Design review of a minibinder against bacterial dihydrofolate reductase

The target was bacterial dihydrofolate reductase.

Target sequence: MIILVAAVAKNNVIGKENDLPWYLPEDLKRFKRLTTGKTVLMGRKTYDSIIRRLGKPLPNRKNVVVTRDANFKAPEGVEIYHSLDAALAKYGNEHLFVIGGGEIYRQTIDRADKLEITHVDQQIDGDAFFPEIDEKKWKKTEEEPHEGYTFVTYERN

Starting binder sequence: EEEEEKRLKAQLRRLAVWLNWGMMYPLFFGGGDDEEDGEHLSPEERREMRALKREIRALERIYYPLLRRSNELVARRLAREAAQQ

Here is the predicted structure of the unmutated complex.
């Protein structure tokens, strides 16, 4: 089961300069709840942001990084793939959580089974975007409104 | 007013970056909000987590009033723009 997890502004922004342009502490807690004990898939830029800010990979989950850089190195326990198809072939039958960034979301959305989206009720300047969620392909199955944002689960039609 | 809006947005973005990564660290490596501090940490690590949580709370006290002010400026600008159409 391939699941995309993202927080998305009204103008489809998901980040700026590899950081989140909003602060939603309950969304961070939700991210932890969804992904603990599971496998997370990310691009190189998202991984680099995690290391730059936290000093180490996300704990208590398998970290999988997809990059074209043949010289990319990571600590023991972090899995590196140079092909998205190879990573999805290995982990796509598990609960695989795709956590960014924009290029990885764009390449995976058509193969995903579920989207766990936080819709942020703001238009925000940014340089990374989530792909359009085609409502002919995706239906809302759960909604949890909060002040200023809503957690929405999408499943395929 | 427009210049103030731009300055607040830039400040809010910088605060959001610090708060997100500051919050993620105790959430993933410490006890988080839902666990007792220090149950699996050394005494030094527990001290560091408490200090970080205090800093997060201090930054939140700055962040939310600035966010409210920024939202007010945006609402006033949009109302002016609507009235001119």
């Amino acid at each position: 089961m391939i699941i995309l997890v993202a927080a998305v502004a009204k103008n489809n922004v998901i980040g700026k300069e590899n950081d989140l342009p909003w602060y939603l502490p309950e969304d961070l807690k939700r991210f932890k709840r969804l992904t603990t004990g599971k496998t997370v898939l990310m691009g190189r830029k998202t991984y680099d942001s995690i290391i730059r800010r936290l000093g180490k990979p996300l704990p208590n989950r398998k970290n999988v990084v997809v990059t074209r850089d043949a010289n990319f190195k990571a600590p023991e326990g972090v899995e590196i793939y140079h092909s998205l198809d190879a990573a999805l072939a290995k982990y796509g039958n598990e609960h695989l959580f795709v956590i960014g960034g924009g290029e990885i979301y764009r390449q995976t959305i058509d193969r995903a089974d579920k989207l766990e989206i936080t819709h942020v009720d703001q238009q925000i300047d940014g340089d990374a975007f989530f792909p359009e969620i085609d409502e002919k392909k995706w239906k809302k199955t759960e909604e949890e409104p909060h002040e200023g944002y809503t957690f929405v689960t999408y499943e395929r039609n | 007013e427009e210049e103030e809006e731009k300055r607040l947005k830039a400040q809010l973005r910088r605060l959001a970056v610090w708060l997100n990564w500051g919050m993620m660290y105790p959430l993933f490596f410490g006890g988080g909000d839902d666990e007792e501090d220090g149950e699996h940490l050394s005494p030094e690590e527990r001290r560091e987590m408490r200090a970080l949580k205090r800093e997060i709370r201090a930054l939140e006290r700055i962040y939310y009033p600035l966010l409210r002010r920024s939202n007010e400026l945006v609402a006033r600008r949009l109302a002016r723009e609507a009235a001119q159409q």

All structures and binding effects described here came from computation rather than measurement.

Tyr25Val and Phe28Trp, both in the first helix, left the binder a far weaker one in prediction, so the starting design remained the parent, the best design so far. Tyr25 had rested against the target's Leu54, which valine no longer reached. Trp28 kept phenylalanine's neighbors, the target's Phe31, Lys32, Leu58, Pro59 and Arg61, but its larger ring may have fitted them less well.

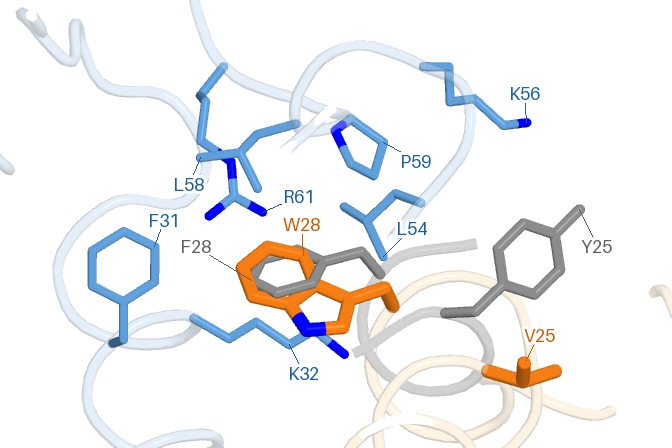
Phe28Trp and Tyr25Val near the target's Phe31, Leu54 and Leu58, with old side chains gray, new ones orange and target residues blue. These views use one predicted model apiece and draw its polar contacts as dashes; the text counts only contacts that most of the models share.

The binder was changed by Asn20Tyr, Trp21His, Glu35Asp and Tyr63Ile. What followed for predicted binding was severe impairment, with no reliable placement on the target. Asn20 had hydrogen-bonded to the target's backbone at Leu20 and Trp22, Trp21 to its Asp19, and Tyr63 to its backbone at Tyr23. Glu35 had no lasting contact. Disturbing so many polar anchors at once may explain the failure.

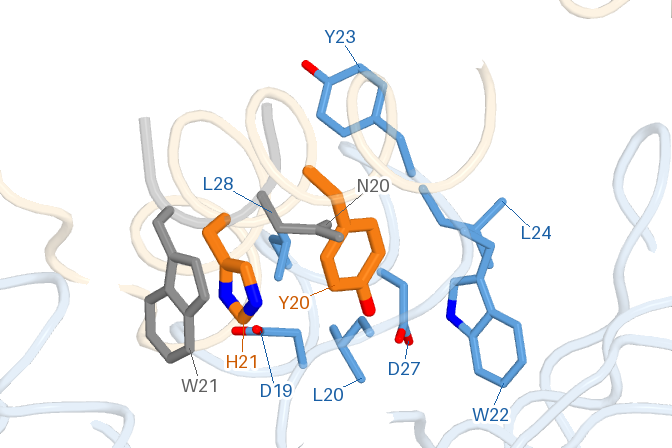
Trp21His and Asn20Tyr laid onto the parent's pose, near the target's Asp19, Leu20 and Trp22.

Met23His with Tyr25Ile made no real difference to modelled complex formation, and the parent was retained. His23 kept methionine's contacts with the target's Tyr23 and Leu28 and added a hydrogen bond to that tyrosine. Ile25 only grazed the target's Arg53 and Leu54. Either both swaps were tolerated, or one offset the other.

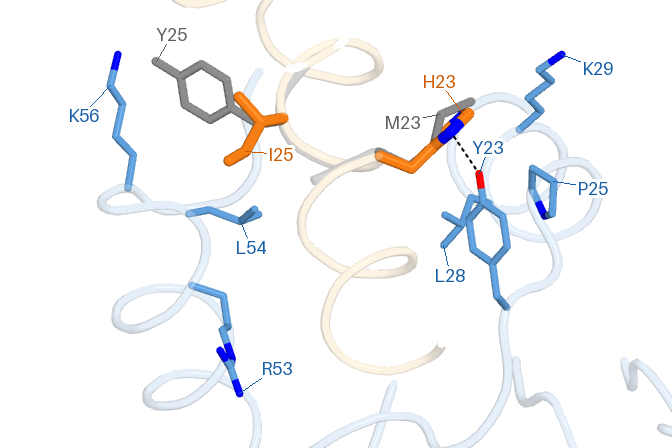
Met23His and Tyr25Ile near the target's Tyr23, Leu28 and Leu54.

The Leu19Val and Ile56Leu variant was predicted to lose much of its affinity, and its position on the target became uncertain. Leu19 had lain against the target's Tyr23, which Ile56, in the third helix, only brushed. Valine is shorter than leucine and less suited to a helix, so it may have supported that ring poorly, though neither swap was tested alone.

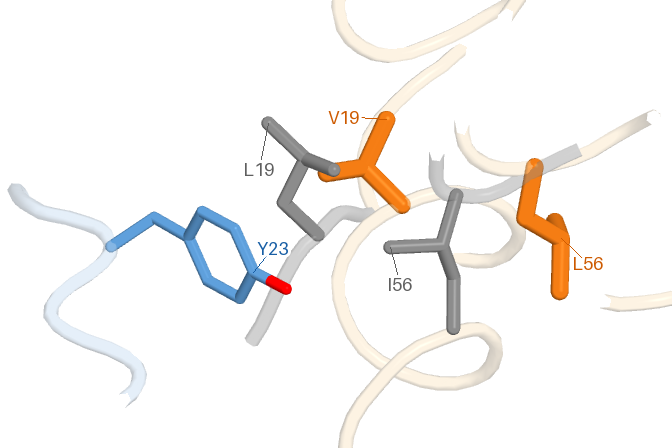
Leu19Val and Ile56Leu beside the target's Tyr23.

Versus the parent, the variant with Met23Leu, Met24Leu, Tyr25Asn and Glu60Pro was expected to bind far worse. Leu24 kept the target's Leu28 and Leu54 as neighbors, but Leu23 traded the target's Tyr23 for its Pro25, and Asn25 lost its hold on the target's Leu54. Pro60 gave up glutamate's hydrogen bond to the target's Tyr23 and may also have distorted the third helix.

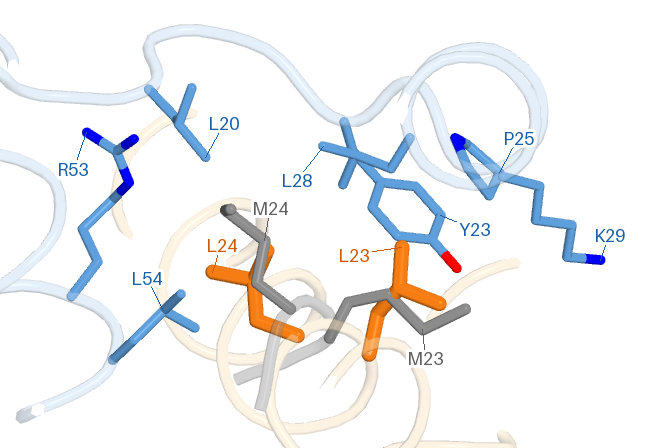
Met23Leu and Met24Leu near the target's Tyr23, Pro25, Leu28 and Leu54.

Introducing Leu27Met and Tyr64Ala brought a steep decline in computed binding. Met27 reproduced leucine's contacts with the target's Leu28, Lys29 and Lys32, whereas Ala64 no longer touched the target's Tyr23. Losing the third helix's aromatic contact with that ring seemed the likelier cause.

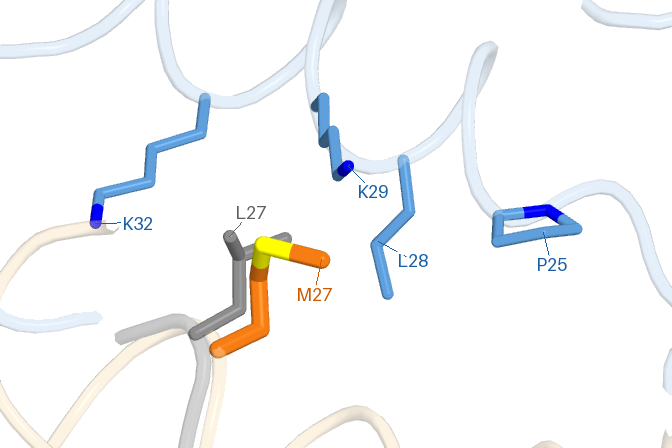
Leu27Met beside the target's Leu28, Lys29 and Lys32.

Arg13Phe, Phe29Val and His40Lys left the binder a stronger one in prediction, and all three passed into the new parent. Arg13 had put a positive charge next to the target's Lys16. Phenylalanine kept that neighbor and also reached the target's Pro21, plausibly replacing repulsion with nonpolar contact. Val29 lost most of phenylalanine's contact with the target's Leu54, Lys56 and Pro59, and position 40 stayed off the interface. The benefit could not be assigned to one swap.

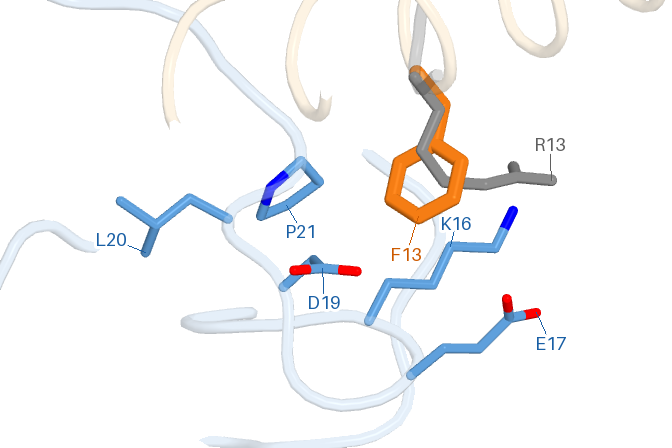
Arg13Phe near the target's Lys16, Asp19 and Pro21.

Phe13Leu and Tyr63Asp were applied next. Predicted binding was badly impaired, and no dependable complex emerged. Leucine removed the ring lying against the target's Lys16 and Pro21, while aspartate replaced a tyrosine that had both touched the target's Tyr23 and hydrogen-bonded to its backbone. Both replacements of Tyr63 had now accompanied an uncertain pose, suggesting that it mattered.

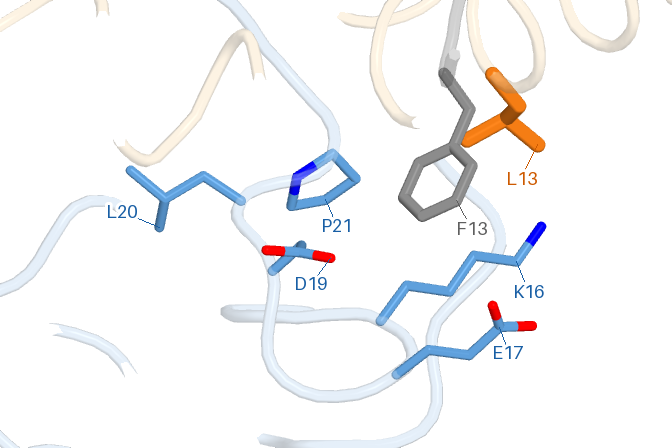
Phe13Leu laid onto the parent's pose, near the target's Lys16 and Pro21.

For Trp21Ala with Glu55Arg, the modelled consequence for complex formation was a gain, and both were carried forward. In this parent Trp21 lay against the target's Arg52 and Arg53, without its original hydrogen bond to the target's Asp19. Alanine kept only the arginine at 53, and position 55 made no lasting contact before or after. The contacts did not explain the gain, but the large ring was evidently dispensable.

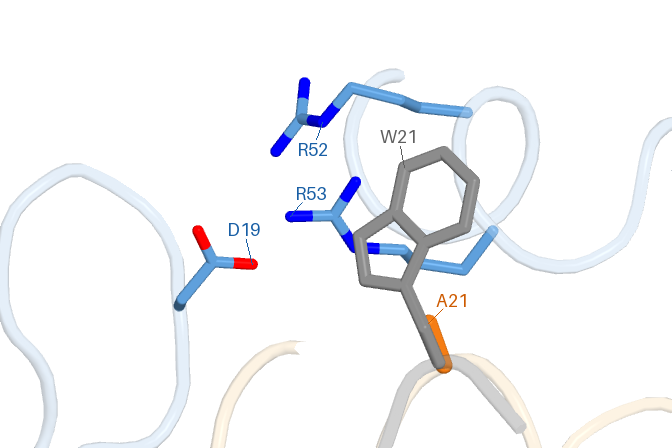
Trp21Ala near the target's Asp19, Arg52 and Arg53.

The Leu27Asn and Glu39Ser variant was predicted to lose a great deal of affinity. Asn27 hydrogen-bonded to the target's backbone at Leu28 but lost leucine's side-chain contacts with the target's Lys29 and Lys32, whose long carbon stems probably suit a nonpolar partner. Ser39, in the second helix, also forfeited a salt bridge to the target's Lys56.

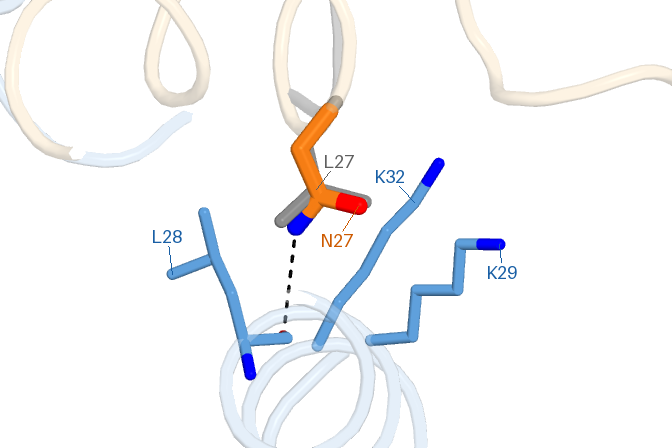
Leu27Asn beside the target's Leu28, Lys29 and Lys32.

Versus the parent, the variant with Pro26Tyr, Asp37Glu, Glu48Gln and Ser70His was expected to bind better, and it became the parent. Asp37, in the second helix, had scarcely reached the target's Lys32, while glutamate, one carbon longer, formed a salt bridge with it. The other three positions made no lasting target contact, although removing proline may have steadied the first helix. The binder's Lys9 also gained a salt bridge to the target's Asp125, so several explanations remained open.

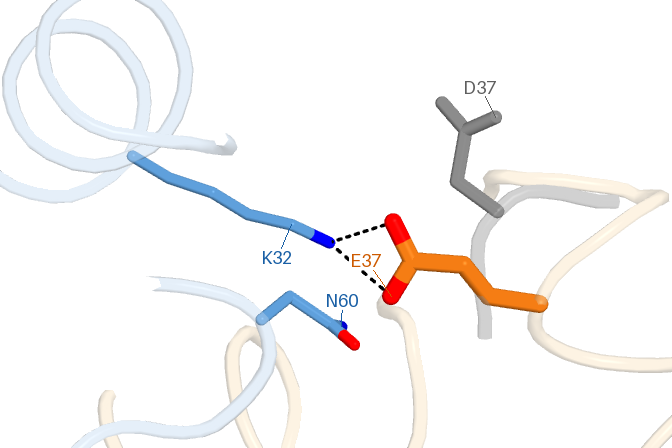
Asp37Glu near the target's Lys32 and Asn60.

Introducing Ala21Ser and Val29Ile produced no clear shift in computed binding, and neither was kept. Serine met the target's Arg53 as alanine had. Isoleucine retained valine's contact with the target's Leu54 and extended to its Lys56. Both positions appeared to tolerate a small increase in size.

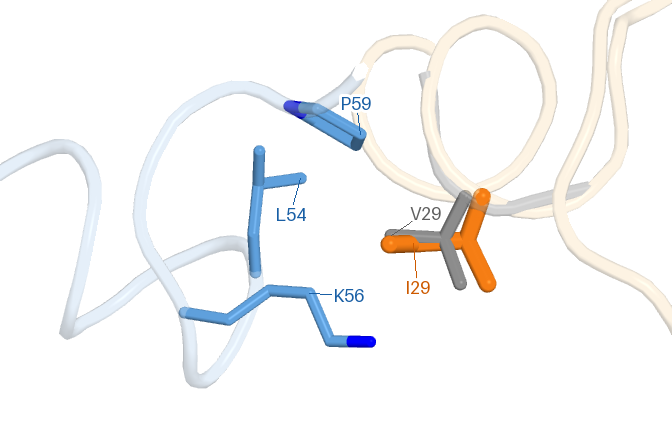
Val29Ile near the target's Leu54, Lys56 and Pro59.

Ala16Gly and Leu19Arg left the binder a much weaker one in prediction. Ala16 had sat against the target's Trp22, a contact glycine lost, and glycine also tends to loosen helices. Arg19 still touched the target's Tyr23 but put a charge where leucine had been nonpolar. Either swap could have unsettled this stretch of the first helix.

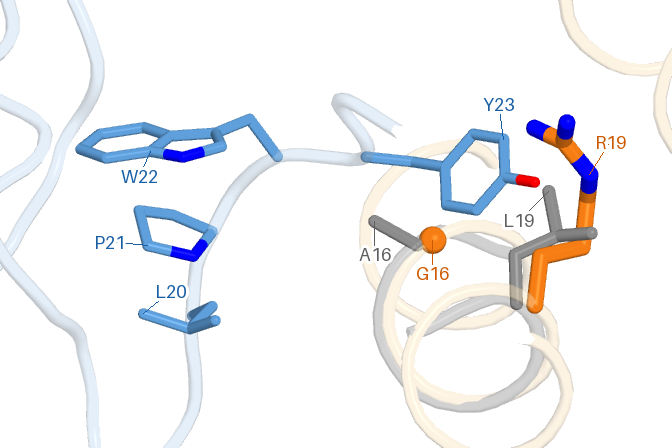
Ala16Gly and Leu19Arg near the target's Pro21, Trp22 and Tyr23.

The binder was then changed by Ala21Trp and Leu27Asn, and what followed for predicted binding was impairment. Tryptophan recovered its hydrogen bond to the target's Asp19 and touched the target's Ser49, Ile50, Arg53 and Leu54. Asn27 kept a backbone hydrogen bond to the target's Lys32 but lost the nonpolar contacts with its Leu28 and Lys29. Asn27 had now featured in two setbacks, making it the likelier culprit, and tryptophan's extra contacts did not compensate.

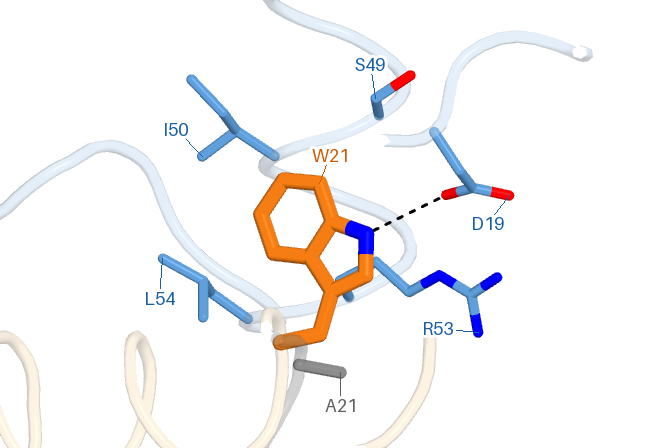
Ala21Trp near the target's Asp19, Ser49, Ile50, Arg53 and Leu54.

For Asn20Glu with Phe28Leu, the modelled consequence for complex formation was a loss. Glu20 hydrogen-bonded to the target's backbone at Leu24 instead of Trp22 and no longer touched its Tyr23. Leu28 of the binder reached the target's Lys32 and Pro59 but not its Phe31, Leu58 or Arg61, suggesting that leucine was too small to fill the ring's place.

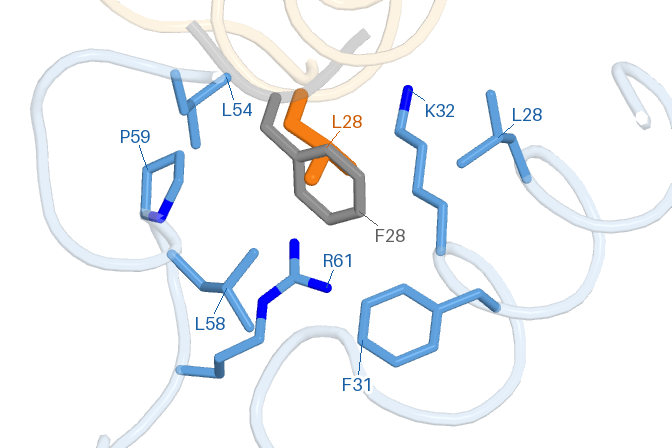
Phe28Leu near the target's Phe31, Lys32, Leu58, Pro59 and Arg61.

The variant with Leu19Met, Met23Glu, Glu37Trp and Leu67Met was predicted to lose affinity. Met19 stayed against the target's Tyr23, Glu23 kept the target's Tyr23, Pro25 and Leu28 as neighbors, and Met67 still only skimmed the target's Gln122. Trp37 exchanged the salt bridge with the target's Lys32 for contact with its Asn60. That lost bridge, or the new charge among largely nonpolar neighbors at position 23, may have been responsible.

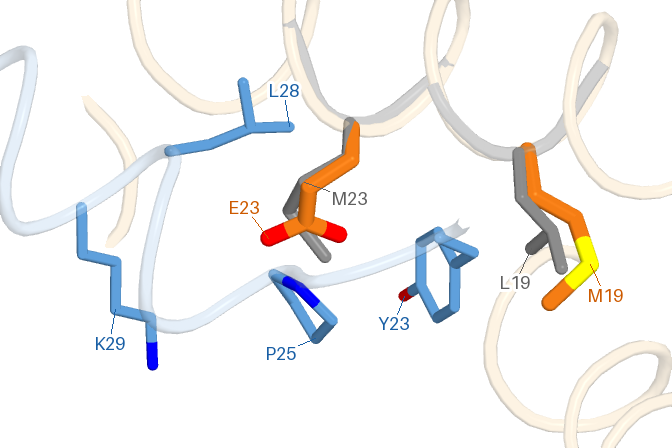
Met23Glu and Leu19Met near the target's Tyr23, Pro25 and Leu28.

Versus the parent, the variant with Asn20Leu, Ala21Ser and Phe28Trp was expected to bind worse. The binder's Leu20 could not make asparagine's hydrogen bond to the target's Trp22 backbone and touched only the target's Leu28. Trp28 gained a hydrogen bond to that leucine's backbone but lost the target's Arg61. Ser21, now hardly reaching the target's Arg53, had been tolerated before, so suspicion fell on the other two swaps.

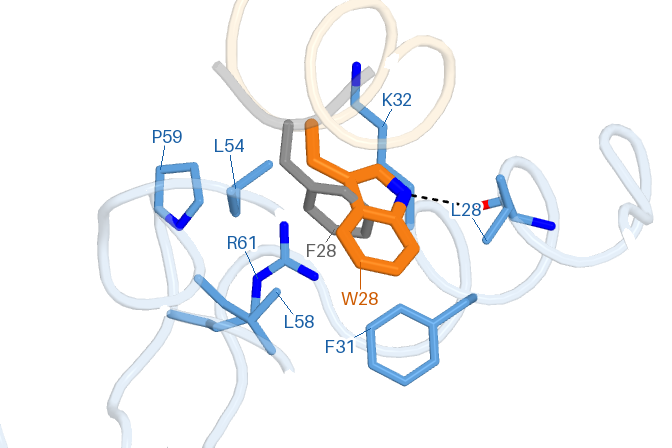
Phe28Trp near the target's Leu28, Phe31, Lys32 and Leu58.

Introducing Met23Arg and Gly32Pro brought a decline in computed binding. Arg23 kept methionine's neighbors, the target's Tyr23, Pro25 and Leu28, and hydrogen-bonded to the tyrosine, but again placed a charge there. Pro32, in the loop after the first helix, lost glycine's faint contact with the target's Lys32, and the binder's adjacent Gly31 lost its backbone hydrogen bond to that lysine. Proline may have restricted a loop shape that the bond required.

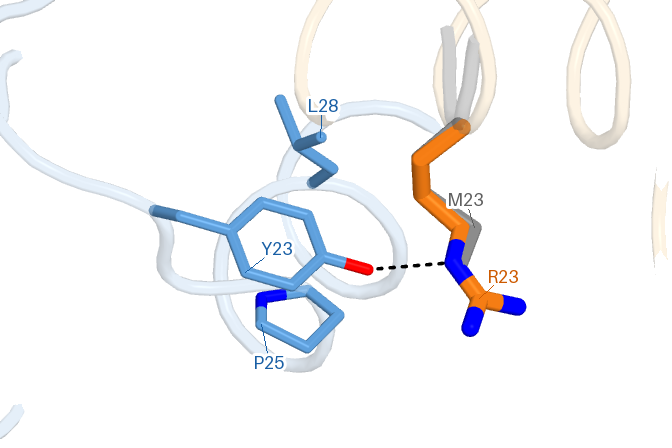
Met23Arg beside the target's Tyr23, Pro25 and Leu28.

The best design overall carried Arg13Phe, Trp21Ala, Pro26Tyr, Phe29Val, Asp37Glu, His40Lys, Glu48Gln, Glu55Arg and Ser70His. It was predicted to bind far better than the starting design, with a confidently modelled interface.

Final binder sequence: EEEEEKRLKAQLFRLAVWLNAGMMYYLFVGGGDDEEEGEKLSPEERRQMRALKRRIRALERIYYPLLRRHNELVARRLAREAAQQ

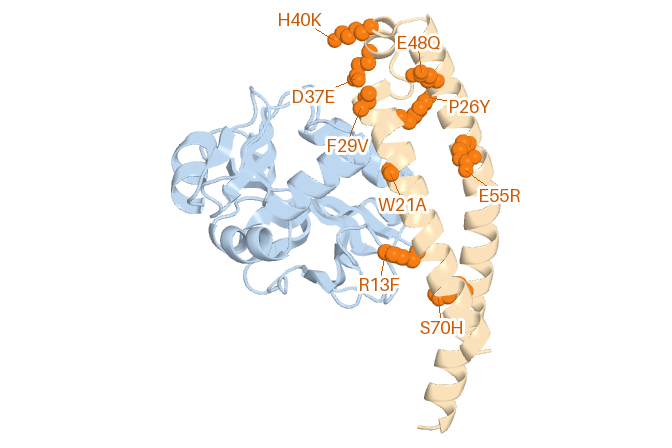
The final complex, with the target pale blue, the binder pale orange and side chains that differ from the start shown as orange spheres.

Because swaps always came in groups, the preferences of individual positions remained inferences. The predictions favored a binder that surrounded the target's Tyr23 with Leu19, Met23, Glu60, Tyr63 and Tyr64, combining nonpolar contact with hydrogen bonds. Along the first helix they favored Phe13 by the target's Lys16 and Pro21, Ala16 against its Trp22, and Asn20 bonding to its backbone. Further on they favored nonpolar Met24 and Leu27 against the target's Leu28, and Phe28, rather than leucine or tryptophan, against its Phe31 and Leu58. Acidic Glu37 suited the target's Lys32, as Lys9 suited its Asp125. Small side chains sufficed at binder positions 21 and 29, and position 25 fared best with tyrosine or isoleucine near the target's Leu54.

The predictions argued against a positive charge facing the target's Lys16, charged residues at binder positions 19 and 23, asparagine at 27, glycine at 16, proline at 32 or 60, and any replacement tried for Asn20, Tyr63 or Tyr64.